# Designing a minibinder against a DUF4202 domain-containing protein

This site on a DUF4202 domain-containing protein posed a problem of mixed chemistry. Lysines and arginines lay among acidic, aromatic and aliphatic residues, so a binder had to accommodate charges while covering nonpolar surface.

Target: MNTPFQKASEWIDAENAQDPNIETDQNTSYPKELLYSDRMYKKLMQFEPEASEEVQIASKAQHICRWKVARESYPMDRVGYLKWREELKKFHAKTTAEILHRAEYNQTFIDRVSFLIEKKLLKKDSETQLLEDVICLVFLEYYLEPFVHKHDEEKLKNIIKKTWDKMSEKGHQEALKINYSEENLNLIKASLGL

Starting 90-residue minibinder: SREELYEELNEIGRQLLRALRDIAGFDDEMMDEDDYDQLWQILEAFVAAGFTPEELRRGLRRFIRELRRRPDATMREIKRMLREAARAER

Structure prediction before any mutation:
Amino acid sequence: MNTPFQKASEWIDAENAQDPNIETDQNTSYPKELLYSDRMYKKLMQFEPEASEEVQIASKAQHICRWKVARESYPMDRVGYLKWREELKKFHAKTTAEILHRAEYNQTFIDRVSFLIEKKLLKKDSETQLLEDVICLVFLEYYLEPFVHKHDEEKLKNIIKKTWDKMSEKGHQEALKINYSEENLNLIKASLGL
Amino acid sequence: SREELYEELNEIGRQLLRALRDIAGFDDEMMDEDDYDQLWQILEAFVAAGFTPEELRRGLRRFIRELRRRPDATMREIKRMLREAARAER
Repeated sequence: MNTPFQKASEWIDAENAQDPNIETDQNTSYPKELLYSDRMYKKLMQFEPEASEEVQIASKAQHICRWKVARESYPMDRVGYLKWREELKKFHAKTTAEILHRAEYNQTFIDRVSFLIEKKLLKKDSETQLLEDVICLVFLEYYLEPFVHKHDEEKLKNIIKKTWDKMSEKGHQEALKINYSEENLNLIKASLGL
Repeated sequence: SREELYEELNEIGRQLLRALRDIAGFDDEMMDEDDYDQLWQILEAFVAAGFTPEELRRGLRRFIRELRRRPDATMREIKRMLREAARAER
């Protein structure tokens, strides 16, 4: 004990460990948002080992306490969905900022992490784009497979295309290295015209 | 009133999604704004056709019964209806 990073990481993990939703990975059960945080951080460090400490924290905190902001608290229409999405980003940033303040990071650092979590200037800021690439890579690797048999093929193709279109060229090259199931690889090829 | 109708349609929509998730294993985490817009437009189309919120709740209860009896067949029918609605918008 303990650098500010070690303290912040432990406290982010402790918050996400309270997630009542459970996800199984290779026969081991985890709190859902703790597992997501681990997948994000590991993918970031594989994709960009020299990522700044701000990006590393933002990757761990991307979905911090997500279960606490229920979709059902918002109207079920398009506007309600968009409001829920915006409030989630603000909530993740605020929750993380409080942790970082307790870990004694300065305000400039905290403001940068909040900027990244809220995805500000996505098309212009390289670290915001890096985080978006990692989000998309984690989705393609871990979260596409569960839905193949539960969704219409046209819907799945649209999701994949939207995900791919968010990524940088470096992100696309890394996505091609993922070990997809045969079914998912065929679906990705069909979605992209490959 | 319009506000009361809005709140009733929201509750119906919530109940529908809960049933799809709990009974048919539908994963609503991957829904985007277009999916919610489609759901909403279906509810509004029923109202435009003259259905009251009470009639919609009765229809929802019947739908939930069918979903419990035949989840795969019922989900295929809903997906077919959504595809037809999307095609008509073009």

All structures and binding outcomes here came from prediction rather than experiment. Each design was compared with its parent, the best design up to then. Mutations always refer to the binder.

## E29D

E29D was predicted to be advantageous and became the parent. In the loop after helix 1, the glutamate had formed a salt bridge with target R66. The shorter aspartate reached both R66 and K32, which perhaps outweighed the nearby negative charge of target E33.

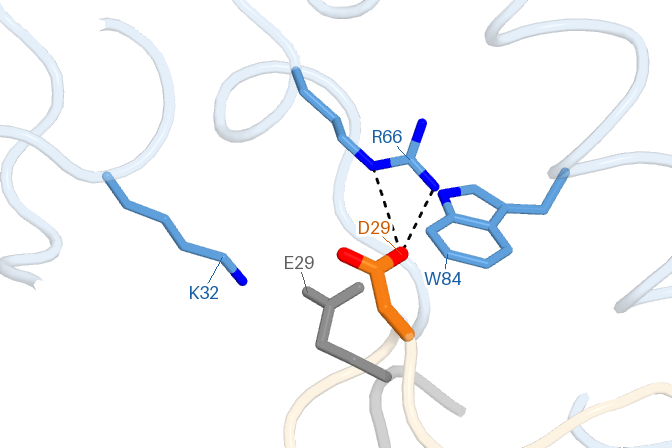
E29D with target K32, R66 and W84; close-ups show old side chains in gray, new ones in orange and target residues in blue. Each close-up shows one of several predicted models, with close polar atoms joined by dashes; the description keeps to bonds found in a majority of the models.

## D35Y

D35Y was predicted to be severely damaging. This helix 2 aspartate had paired with target K155, and with tyrosine the model found no reliable binding arrangement. Lost charge, added bulk or both could have been responsible.

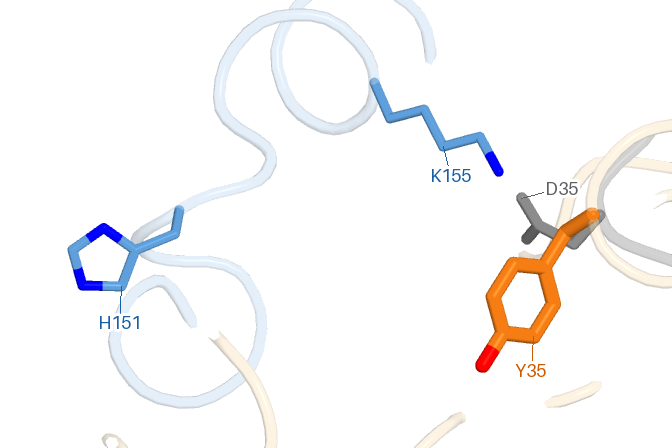
D35Y with target H151 and K155.

## R14K

The modelled interaction got weaker with R14K, in helix 1. Lysine kept the hydrogen bond to the target's E72 backbone and the contact with M76, but no longer lay against E72. Binder E33 also lost its salt bridge to target R78. Positive charge alone apparently could not replace arginine's broad guanidinium group.

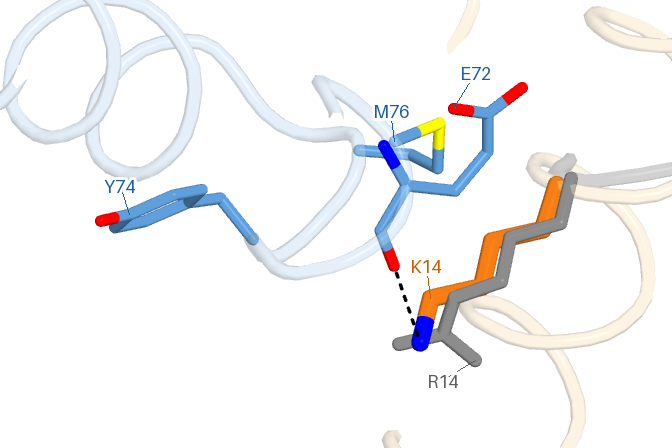
R14K with target E72, Y74 and M76.

## G13S/F26R/E33L

G13S/F26R/E33L was far less likely to bind, by the model, and could not be placed reliably. In the parent, G13 had grazed target M76, F26 had rested against K150 and H151, and E33 had paired with R78 while touching Y81 and L82. Adding a cation and removing an acid near basic residues plausibly hurt, though no mutation was isolated.

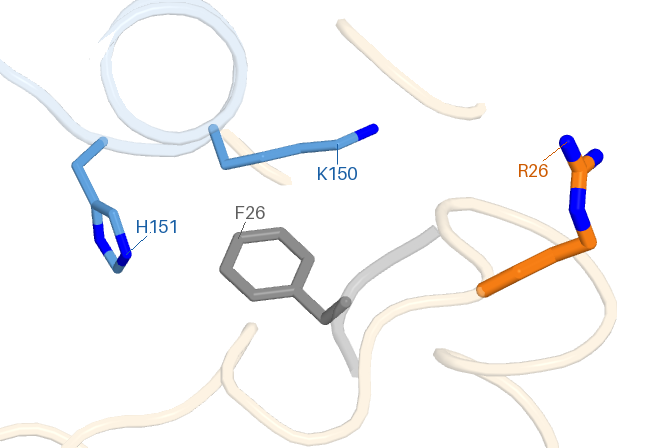
F26R, laid onto the parent's pose, with target K150 and H151.

## D29R

D29R was predicted to be neutral, and the parent stayed. Arginine gave up the salt bridges to target K32 and R66 and sat near the like-charged K32, but paired with target E33 and touched Y143. The binder shifted, bringing its F26 to target V148 and its M30 to F139 and L144. These new contacts may have offset the charge reversal.

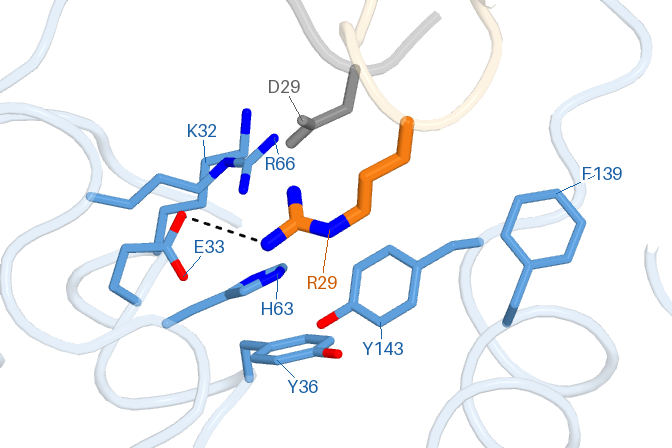
D29R with target K32, E33, Y36, H63, R66, F139 and Y143.

## R14M/D29S/E33Y

R14M/D29S/E33Y was predicted to be strongly deleterious, and no dependable complex emerged. It removed the side chain that hydrogen-bonded to target E72, along with the acids paired with K32, R66 and R78. The blame could not be divided among them.

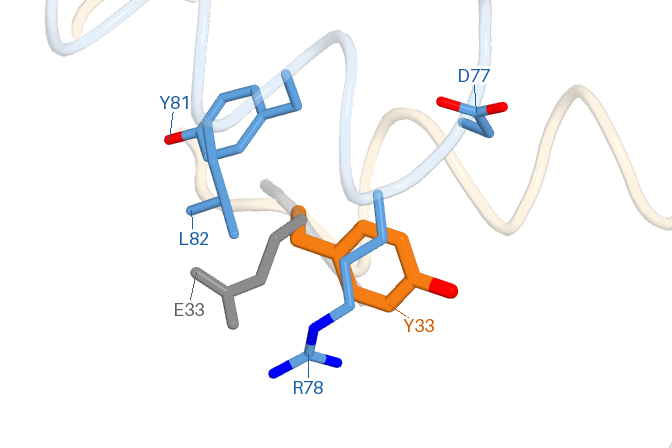
E33Y with target D77, R78, Y81 and L82.

## D34M

With D34M the modelled interaction got much weaker. This helix 2 aspartate had bridged target R78 and K162, and the methionine design had no trustworthy placement. A nonpolar side chain probably suited those charged neighbours poorly.

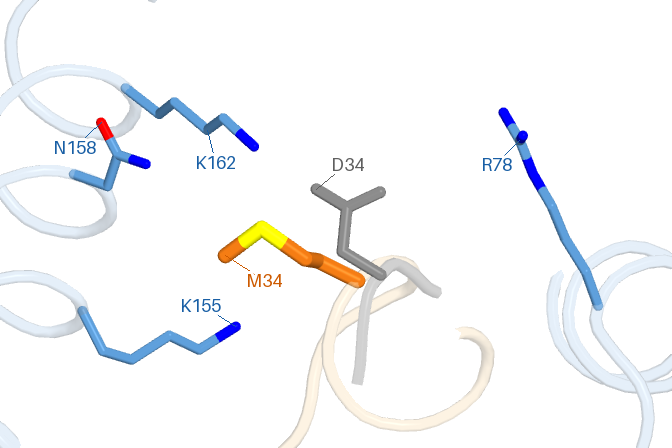
D34M with target R78, K155, N158 and K162.

## R76K

R76K, in helix 4, was predicted to be beneficial and was carried forward. Arginine had made no lasting target contact, whereas lysine lay against D152. Binder L39 also gained contact with target M76, and T74 with K150, while binder R14 loosened its hold. The benefit may have come from this wider adjustment.

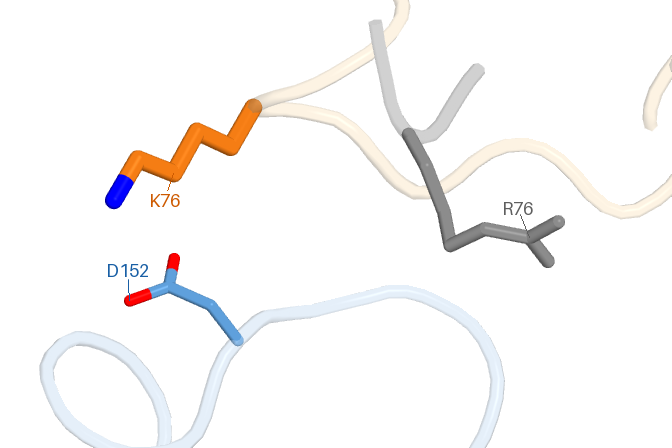
R76K with target D152, the old binder laid onto the new pose.

## E33D/D72I/T74K

The model rated E33D/D72I/T74K far less likely to bind. D33 retained the salt bridge to target R78, but neither new residue in the loop before helix 4 engaged the target steadily. T74 had lain against target K150 and H151, so lysine there may have been repelled, although its effect was not isolated.

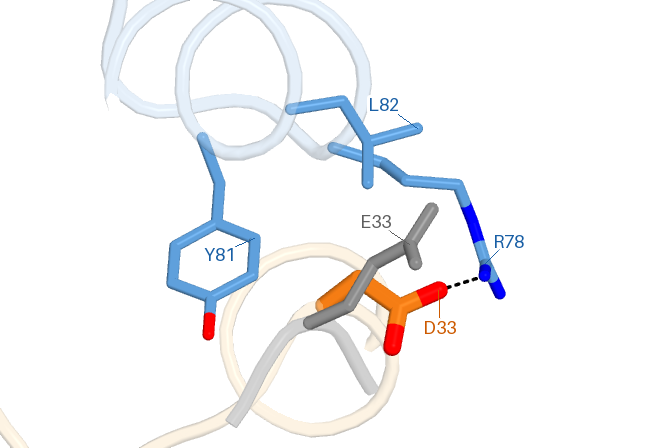
E33D with target R78, Y81 and L82.

## A24L/D32F/M75P

A24L/D32F/M75P was predicted to be very damaging. L24 kept its backbone hydrogen bond to target K150. F32 traded a salt bridge with K155 for packing against F147, K155 and I159. Proline, which has no amide hydrogen, lost M75's backbone hydrogen bond to K150. The added nonpolar contact apparently failed to compensate.

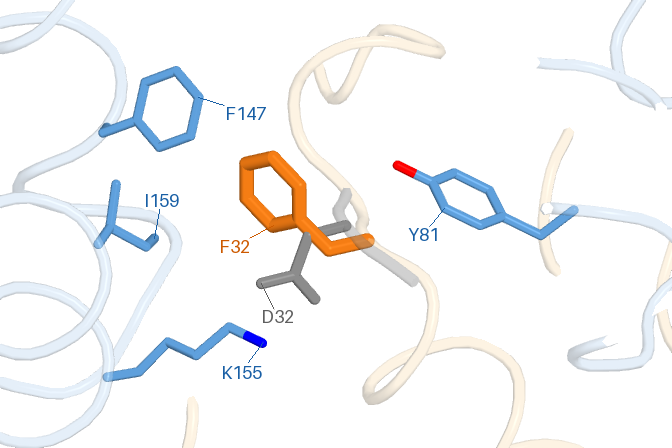
D32F with target Y81, F147, K155 and I159.

## D72S

D72S was predicted to be deleterious. The loop aspartate had only brushed target H149, and serine made no stable contact. Neighbouring binder T74 lost its packing against target K150, hinting at an indirect effect, but the contacts offered no clear explanation.

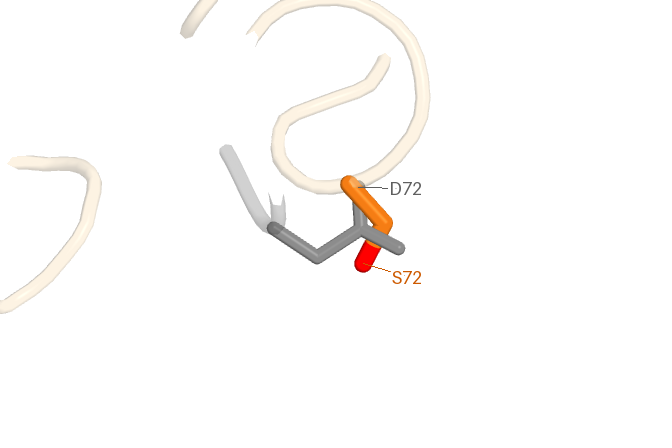
D72S, with no target residue close enough to be drawn.

## G25W

G25W made binding less likely, by the model. Glycine had been in marginal contact with target K150, and tryptophan found no lasting partner. Binder D28 lost its contacts with target R71, though it gained R66. The loop may have needed glycine's small size or flexibility.

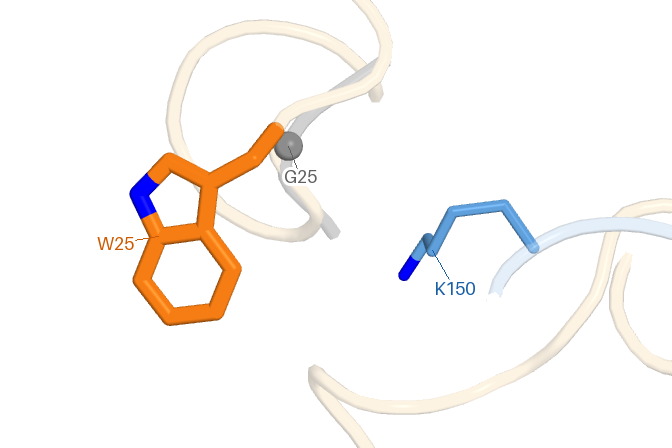
G25W with target K150.

## L17E/E33P/D35G

L17E/E33P/D35G was predicted to be highly damaging, leaving no credible docked structure. It put charge where leucine had touched target M76 and removed the acids paired with R78 and K155. Proline and glycine could also have destabilized the start of helix 2.

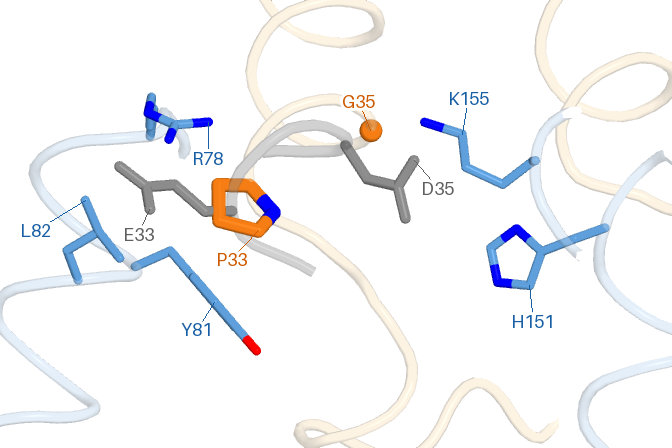
E33P and D35G with target R78, Y81, L82, H151 and K155.

## L17Y

The modelled interaction got stronger with L17Y, which became the parent. Leucine in helix 1 had touched only target M76, while tyrosine spanned R71, E72 and M76. Binder R14 also regained its contacts with E72 and M76. A broad ring with a polar tip seemed well suited to this partly charged surface.

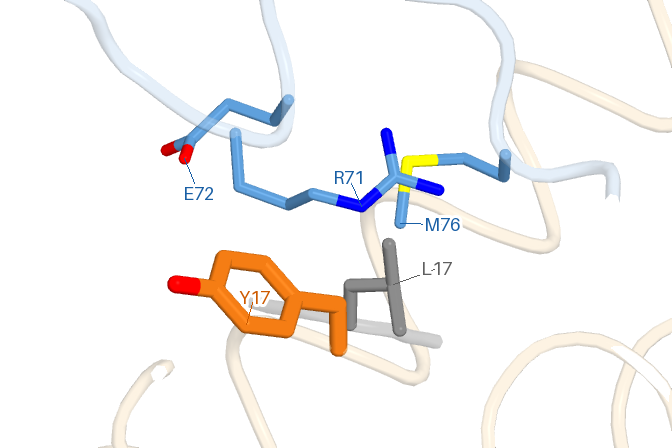
L17Y with target R71, E72 and M76.

## D34Q

D34Q was predicted to be tolerated, with no gain, and was not kept. In this parent, D34 only skirted target K155 and K162, and glutamine hydrogen-bonded to K155. Set beside D34M, this suggested that polarity mattered more than charge, though the parents differed.

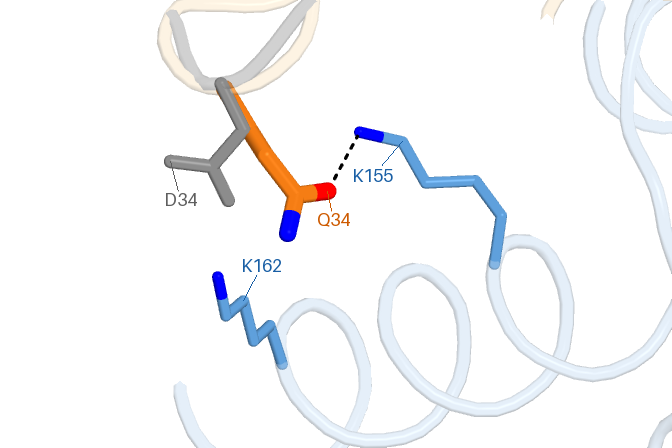
D34Q with target K155 and K162.

## D27T/D37A/W40F

D27T/D37A/W40F was predicted to be advantageous, and all three mutations were kept. T27, in the loop, gave up a salt bridge to target K32. In helix 2, A37 still touched R78, and F40 still covered M76 and D77. The contacts did not explain the gain, and no single mutation could be credited.

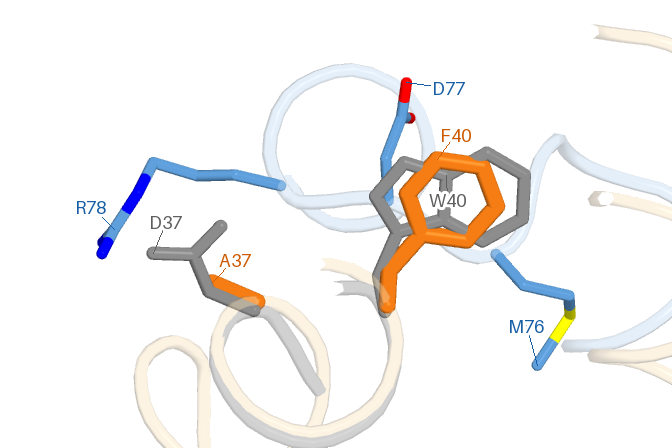
W40F and D37A with target M76, D77 and R78.

## Y17L/M30D/F40W

Y17L/M30D/F40W weakened the modelled interaction and was dropped. L17 lost tyrosine's reach to target R71 and E72, while W40 touched the same residues as F40. D30 exchanged methionine's packing against P146 and F147 for a salt bridge with K150. Given the earlier L17Y result, losing tyrosine probably contributed.

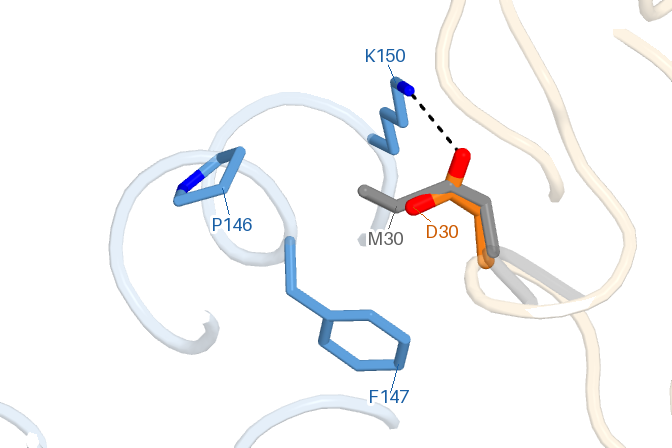
M30D with target P146, F147 and K150.

## The final design

The best design carried L17Y/D27T/E29D/D37A/W40F/R76K. It had a confidently modelled interface and was predicted to be far more likely to bind than the start.

Final sequence: SREELYEELNEIGRQLYRALRDIAGFTDDMMDEDDYAQLFQILEAFVAAGFTPEELRRGLRRFIRELRRRPDATMKEIKRMLREAARAER

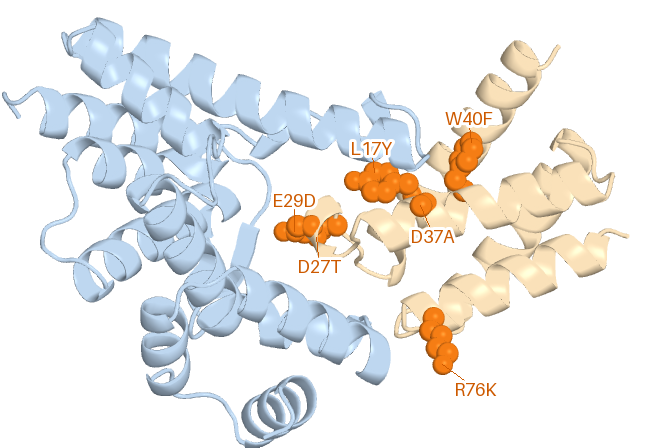
The final complex, with the target in pale blue, the binder in pale orange and side chains that differ from the start as orange spheres.

## What the predictions favored

Around target R71, E72 and M76, the predictions favored broad side chains: arginine over lysine at binder position 14, and tyrosine over leucine at 17. Binder Y36 and F40 also covered M76, while R18 and R21 paired with E72.

The target's basic residues were met by an acidic stretch of the binder, with D28 at R66, D29 at K32, D32 and D35 at K155, and E33 at R78. Not every charge was essential in the model: position 34 accepted glutamine, position 29 accepted arginine with a shifted pose, and the acids at 27 and 37 were dispensable in combination with W40F.

Near target P146 to D152, binder F26, M30, T74 and M75 supplied packing and backbone hydrogen bonds, and lysine was preferred to arginine at 76.

The predictions argued against methionine at 34, tyrosine at 35, tryptophan at 25 and serine at 72. Every design that replaced binder E33 also fared much worse, though always with other mutations present.